Designing a minibinder against a MIP18 family-like domain

An exposed strand edge offers backbone hydrogen bonds, but a binder that pairs with it must also accommodate the surrounding side chains. On this target, a MIP18 family-like domain-containing protein, that means acidic groups along the strand and a mix of charged, polar and nonpolar groups on the neighboring helix. All structures and binding outcomes here are computed, not measured.

Target sequence: MDKEALKEKIIAALRNVYDPEIPVNVYDLGFIYNIDISDEGKVHILMTLTVPGCPIYHIITRNVAETIKQIEGVKDVEVELTFEPRWSIDKITEEGKKKLRELGYNI

Starting binder, 65 residues: GRPYLRLTIILQDKDGNEIRLVFYFPENESFPSEEVDRTLSEAIDYAAKNPGSRLRIKVERKVEQ

Predicted structure:
Amino acid sequence: MDKEALKEKIIAALRNVYDPEIPVNVYDLGFIYNIDISDEGKVHILMTLTVPGCPIYHIITRNVAETIKQIEGVKDVEVELTFEPRWSIDKITEEGKKKLRELGYNI
Amino acid sequence: GRPYLRLTIILQDKDGNEIRLVFYFPENESFPSEEVDRTLSEAIDYAAKNPGSRLRIKVERKVEQ
């Protein structure tokens, strides 16, 4: 399979998954540390979240798994959550910073 | 057979002890259940407070026999 084409579809799907408190998608917020795709169509997402212990983080994690699972060519998806390294503001993409500035954030 | 989804929440502590919780859903439904959400919330909280732990969520497409 063409893994690079599938990866671009995965990134596009992740750009439609939003943080419920910060209306910017999880990819541009820098939550996605790594995307691996096997030859069999098994997808592994390594991701993080901004602050440990936020009670709504399960929503983001579940939505990531759901949106990736729906992509044609994806057989299985595994989402791994890590806090090492801890998320920091420098992980936000340039597009994410632009969207945050449009929303009034000082970034 | 009918397709379905198997969701497995896997929490591993720093010593390698592992808990697996398995849930089943119809393929074309989202994963909305109070038990899944509560389990994920508890697992995320544990992982955030316990360095060296690993939290994984697997979603697999299966077919009924």

The binder meets this site mainly through its third strand and its helix. Each step alters the working design, the best so far, and is compared with it. Substitutions are always in the binder; three-letter residue names belong to the target unless marked otherwise.

Q: Arginine 54 forms a salt bridge with Glu80, and arginine 61 hydrogen-bonds to the backbone of Lys69 and Val74. What does changing arginine 54 to tyrosine and arginine 61 to glutamine, both in the third strand, do to affinity?

A: It lowers predicted affinity sharply. Tyrosine only grazes Glu80, and glutamine bonds to Lys69 but not Val74. Either loss could be responsible.

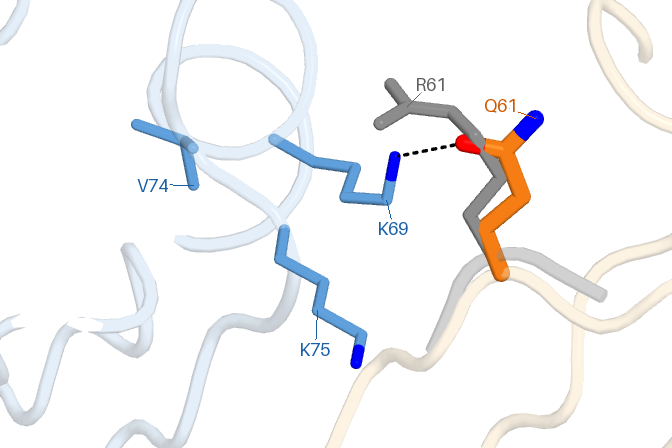
Arginine 61 to glutamine, with the old side chain gray, the new one orange, and target Lys69, Val74 and Lys75 blue. These views use one predicted model apiece and draw its polar contacts as dashes; the discussion ignores those that don't recur across predictions.

Q: With those same contacts at stake, where does a variant changing arginine 54 to glutamate and arginine 61 to methionine stand?

A: Far behind the working design in predicted binding. No reliable placement emerges. Glutamate may repel Glu80, and methionine's side chain cannot donate hydrogen bonds.

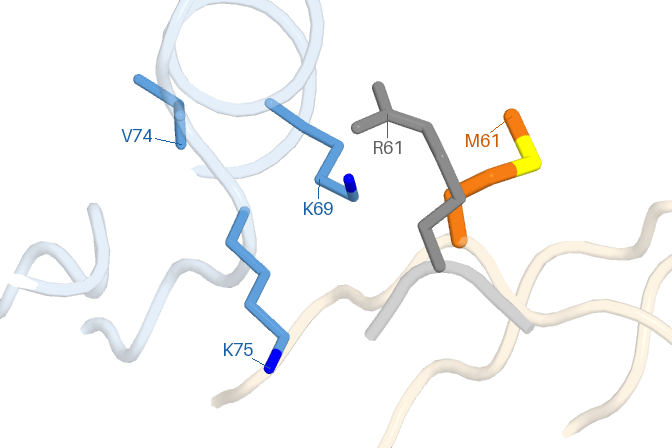
Arginine 61 to methionine, overlaid on the earlier pose beside Lys69, Val74 and Lys75.

Q: In the helix, aspartate 37 touches His58 and pairs with Arg62. Would aspartate 37 to leucine, plus backbone-binding arginine 61 to isoleucine, weaken or strengthen the binder's hold on the target?

A: Weaken it greatly, as modelled. The binder's position becomes uncertain, plausibly because neither hydrocarbon side chain can replace the polar links.

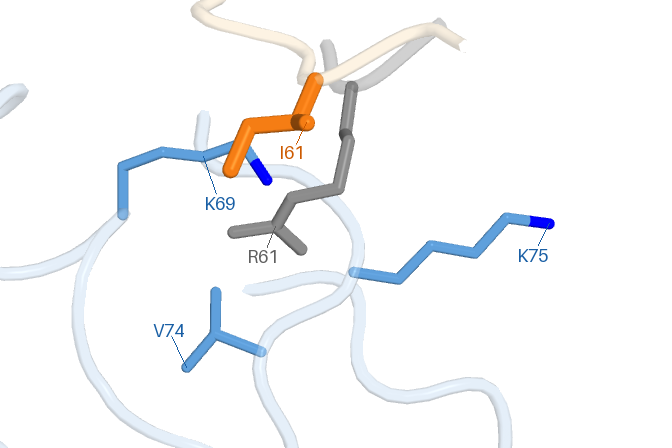
Arginine 61 to isoleucine, overlaid on the earlier pose beside Lys69, Val74 and Lys75.

Q: Loop phenylalanine 31 rests against Arg62 and Glu66, while helix alanine 47 grazes Phe83. Does changing phenylalanine 31 to asparagine and alanine 47 to glutamate reduce affinity?

A: Yes, predicted affinity falls steeply. There is no dependable structure to inspect, but losing the ring's broad contact with the target helix may contribute.

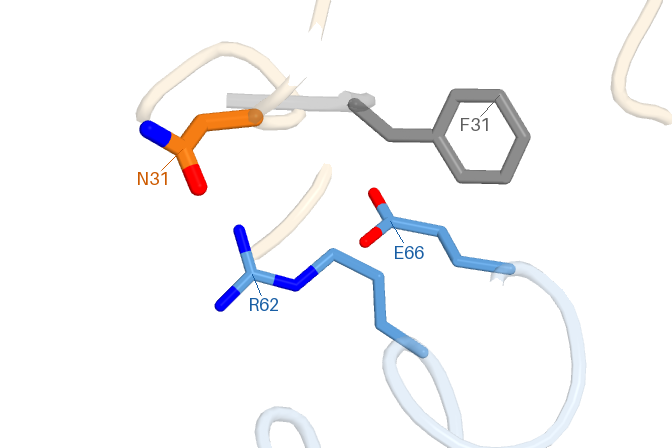
Phenylalanine 31 to asparagine, overlaid on the earlier pose beside Arg62 and Glu66.

Q: In the third strand, isoleucine 57 touches Thr61 and shares a backbone bond with Val79; glutamate 60 lies against the similarly charged Asp76. Is isoleucine 57 to leucine with glutamate 60 to leucine a gain or a loss?

A: A predicted loss. Leucine 57 adds contact with Ala65 and leucine 60 still touches Asp76, but binder Arg61 loses its backbone bond to Asp76. Removing the like charge apparently does not guarantee improvement.

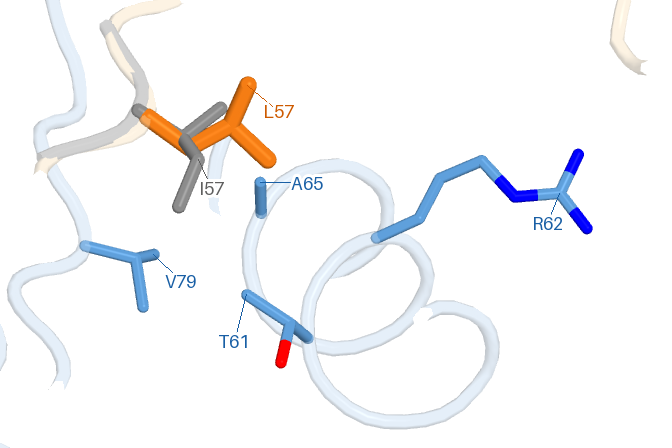
Isoleucine 57 to leucine among Thr61, Arg62, Ala65 and Val79.

Q: Would aspartate 37 to tyrosine and arginine 61 to tyrosine, replacing the partners of Arg62 and the Lys69 and Val74 backbone, help or hurt?

A: Hurt badly, by prediction. Tyrosine 37 meets Pro55 and His58, and tyrosine 61 meets Glu66 and Lys69. Bonds to Glu84 and Arg86 appear while binder Arg56 loses its Glu78 salt bridge, suggesting that the binder shifts.

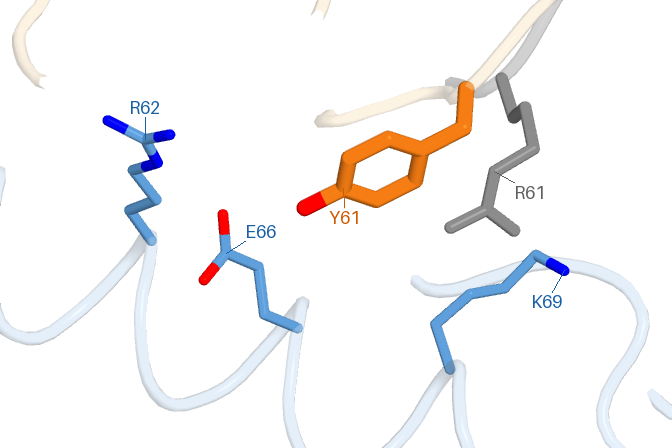
Arginine 61 to tyrosine near Arg62, Glu66 and Lys69, with the old binder overlaid on the new pose.

Q: Isoleucine 57 touches Thr61, and arginine 61 binds the target backbone close to positive Lys69. What does changing isoleucine 57 to leucine and arginine 61 to lysine do to affinity?

A: It raises predicted affinity, and both substitutions are kept. Leucine again reaches Ala65. Lysine retains the bonds to the Lys69 and Val74 backbone without the close approach of like charges. Better packing and less repulsion may both contribute.

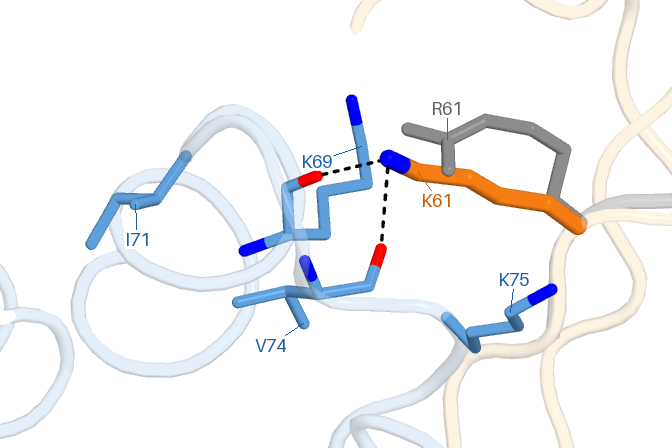
Arginine 61 to lysine beside Lys69, Ile71, Val74 and Lys75.

Q: Aspartate 37 pairs with Arg62, and strand leucine 55 contacts Leu81 through packing and a backbone bond. Where does aspartate 37 to histidine with leucine 55 to isoleucine stand?

A: Far behind in predicted binding. Histidine hydrogen-bonds to His58 but forfeits the salt bridge, a plausible cause. Isoleucine keeps the Leu81 contacts, although binder Ala48 loses touch with Phe83.

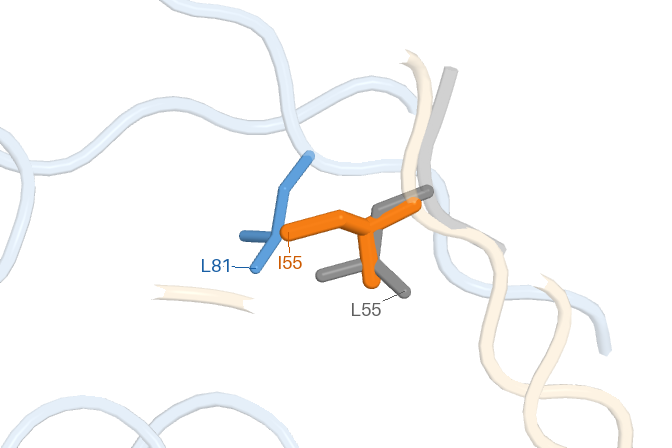
Leucine 55 to isoleucine beside Leu81.

Q: Leucine 21, in the second strand, has no consistent target contact; helix serine 41 touches His58. Would leucine 21 to threonine and serine 41 to alanine leave this binder worse at engaging the target, or better?

A: Better, as modelled, and both join the working design. Threonine stays off the interface, alanine still touches His58, and binder Lys58 regains contact with Glu78. These contacts explain little, though alanine's preference for helices may help.

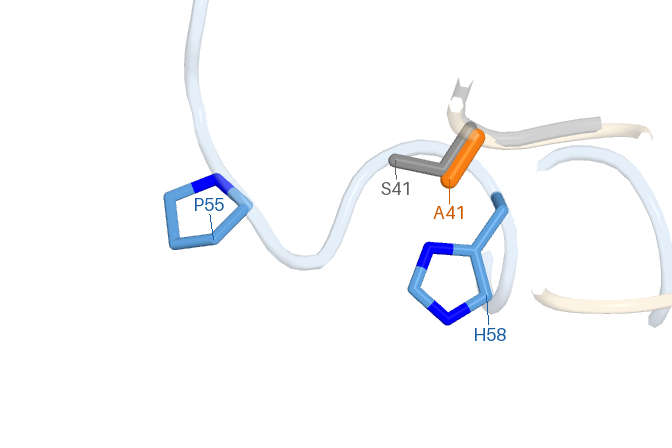
Serine 41 to alanine near Pro55 and His58.

Q: Leucine 5, in the first strand, touches Lys69, and alanine 47 skims Phe83. Does changing leucine 5 to isoleucine and alanine 47 to histidine reduce affinity?

A: No, predicted affinity is about steady, and neither is adopted. Isoleucine still touches Lys69. Histidine bonds to the Leu81 backbone and lies against Leu81 and Phe83, but binder Leu55 and Ala48 lose their packing there, suggesting an even trade.

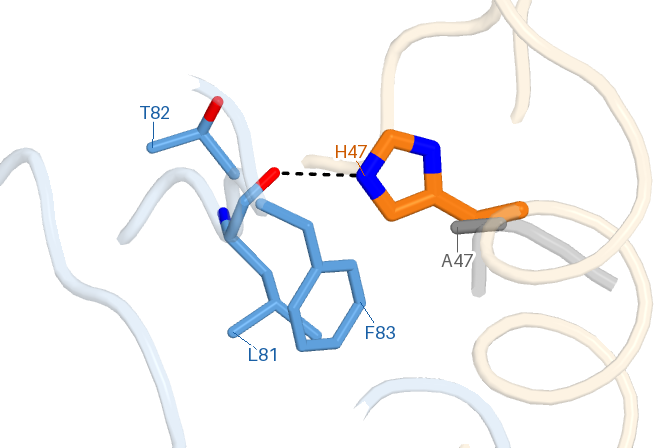
Alanine 47 to histidine beside Leu81, Thr82 and Phe83.

Q: Phenylalanine 31 now covers Arg62, Ala65, Glu66 and Lys69, while glutamate 60 remains beside Asp76. Is phenylalanine 31 to glutamate with glutamate 60 to arginine a gain or a loss?

A: A large predicted loss. Arginine gains a salt bridge with Asp76, but glutamate 31 makes no lasting contact, and packing on Tyr57 and Val77 is lost elsewhere. Removing the ring probably outweighs the new charge pair.

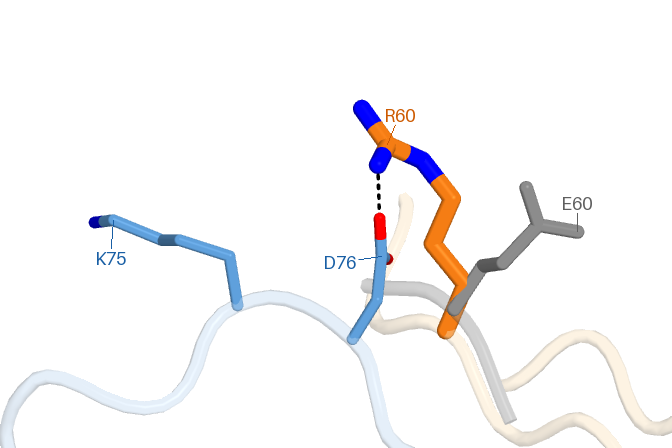
Glutamate 60 to arginine beside Lys75 and Asp76.

Q: Would alanine 47 to arginine, at the edge of Phe83, and glutamate 60 to aspartate, against Asp76, help or hurt?

A: Hurt, by prediction. Arginine bonds to Leu81 and Thr82 and pairs with Glu84. Aspartate remains close to Asp76, however, and binder Lys58 and Lys61 lose their respective links to Glu78 and Asp76. A disturbed strand may cancel the gains.

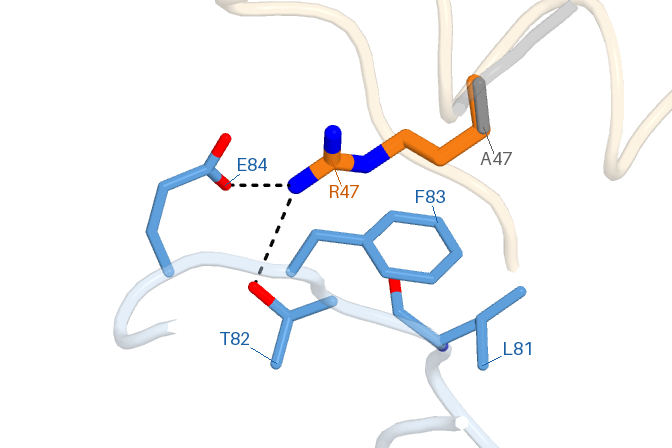
Alanine 47 to arginine beside Leu81, Thr82, Phe83 and Glu84.

Q: Loop proline 32 has no regular target partner; strand valine 59 touches Lys69 and Val77. What does changing proline 32 to asparagine and valine 59 to tryptophan do to affinity?

A: It lowers predicted affinity. Asparagine bonds to Arg62. Tryptophan keeps the backbone bond with Val77 but lies against Arg62 and Ala65, while binder Leu57 loses Ala65, which suggests crowding.

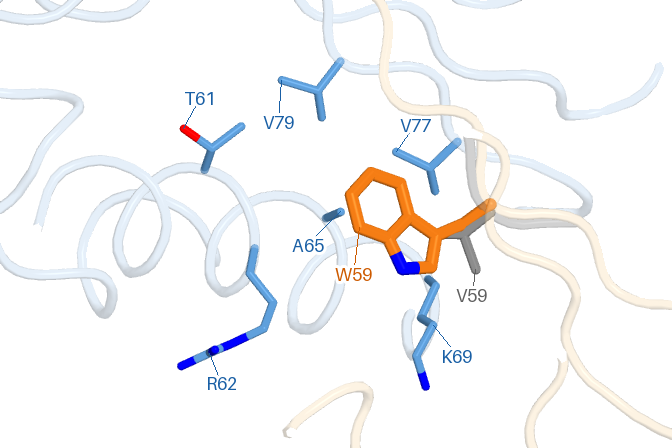
Valine 59 to tryptophan among Arg62, Ala65, Lys69 and Val77.

Q: Leucine 5 touches Lys69, and proline 32 still lacks a partner. Where does leucine 5 to isoleucine with proline 32 to glutamate stand?

A: Ahead in predicted binding, so both are carried forward. Isoleucine keeps the Lys69 contact, glutamate rests against Arg62, and binder Glu27 gains a backbone bond to Lys69. The loop may settle better with glutamate near that positive arginine, though neither substitution is tested alone.

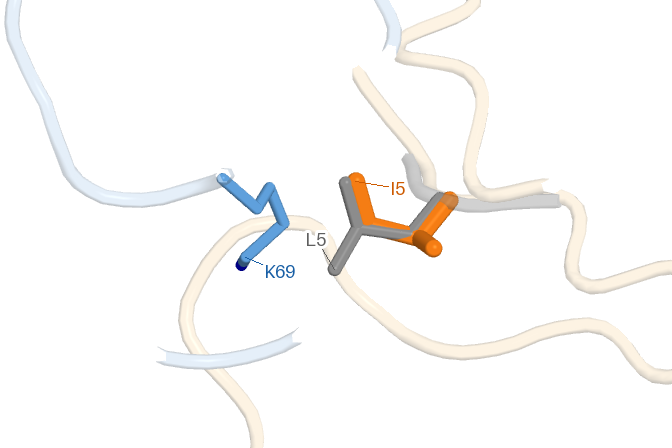
Leucine 5 to isoleucine beside Lys69.

Q: Loop serine 30 hydrogen-bonds to Glu66, and helix leucine 40 touches His58 and Thr61. Would serine 30 to asparagine and leucine 40 to glutamate give a weaker binder or a stronger one?

A: A weaker one, as modelled. Glutamate keeps His58, bonds to Thr61 and pairs with Arg62, but asparagine scarcely reaches Glu66. Binder Phe31 loses Ala65 and binder Glu32 loses Arg62, so loop rearrangement may cost more than the new bonds supply.

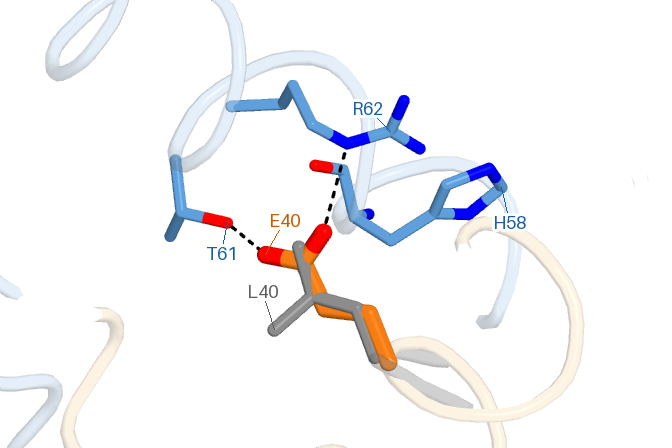
Leucine 40 to glutamate beside His58, Thr61 and Arg62.

Q: Isoleucine 19, in the second strand, has no persistent target contact, and alanine 47 brushes Phe83. Does changing isoleucine 19 to glutamate and alanine 47 to histidine reduce affinity?

A: No, predicted affinity stays roughly level, and the working design is unchanged. Glutamate finds no partner. Histidine again engages Leu81 and Phe83 while binder Leu55 and Ala48 lose packing, apparently the same trade as before.

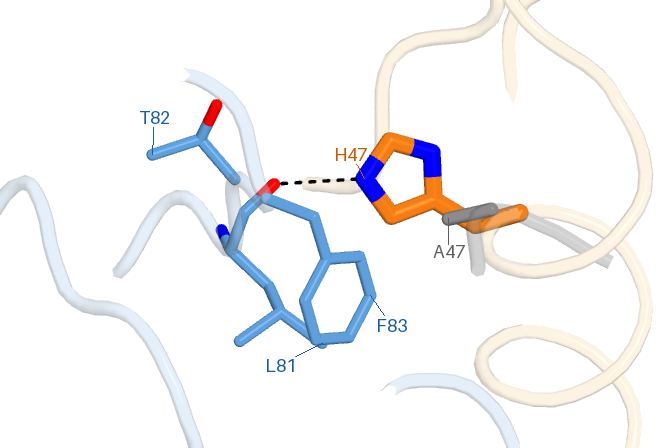
Alanine 47 to histidine near Leu81, Thr82 and Phe83.

The best design overall carries leucine 5 to isoleucine, leucine 21 to threonine, proline 32 to glutamate, serine 41 to alanine, isoleucine 57 to leucine and arginine 61 to lysine. Its predicted binding is far better than the starting binder's, and its interface is modelled with confidence.

Final sequence: GRPYIRLTIILQDKDGNEIRTVFYFPENESFESEEVDRTLAEAIDYAAKNPGSRLRLKVEKKVEQ

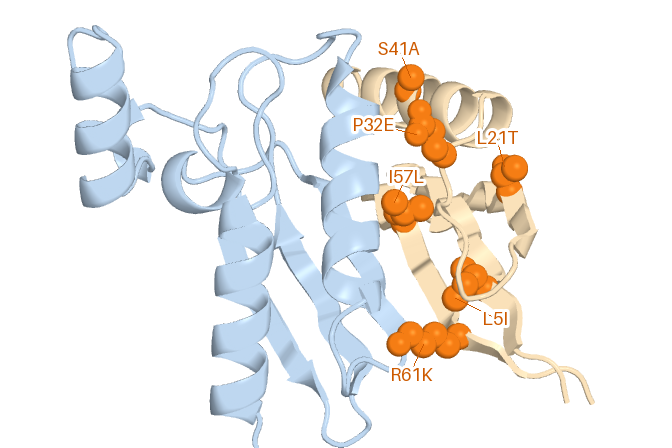
The final complex, with the target pale blue, the binder pale orange and the substituted side chains as orange spheres.

The predictions favor a binder strand paired with the backbone of Val77, Val79 and Leu81, with binder Arg54 and Arg56 meeting Glu80 and Glu78. They favor moderately sized aliphatic residues at binder positions 55, 57 and 59, and lysine at 61 to bond to the Lys69 and Val74 backbone. Against the target helix, the preferred binder has an aromatic Phe31 flanked by Ser30 and Glu32, an acidic Asp37 facing target Arg62, and nonpolar residues at 40, 41 and 44 around target His58.

Because substitutions come in pairs, individual preferences remain inferences. The predictions discourage removing the ring at binder position 31, breaking the salt bridges at 37 and 54, making 61 neutral or putting tryptophan at 59. Variants that add contacts at 47 or remove the negative charge at 60 show no net predicted gain, so each new contact should be weighed against those lost.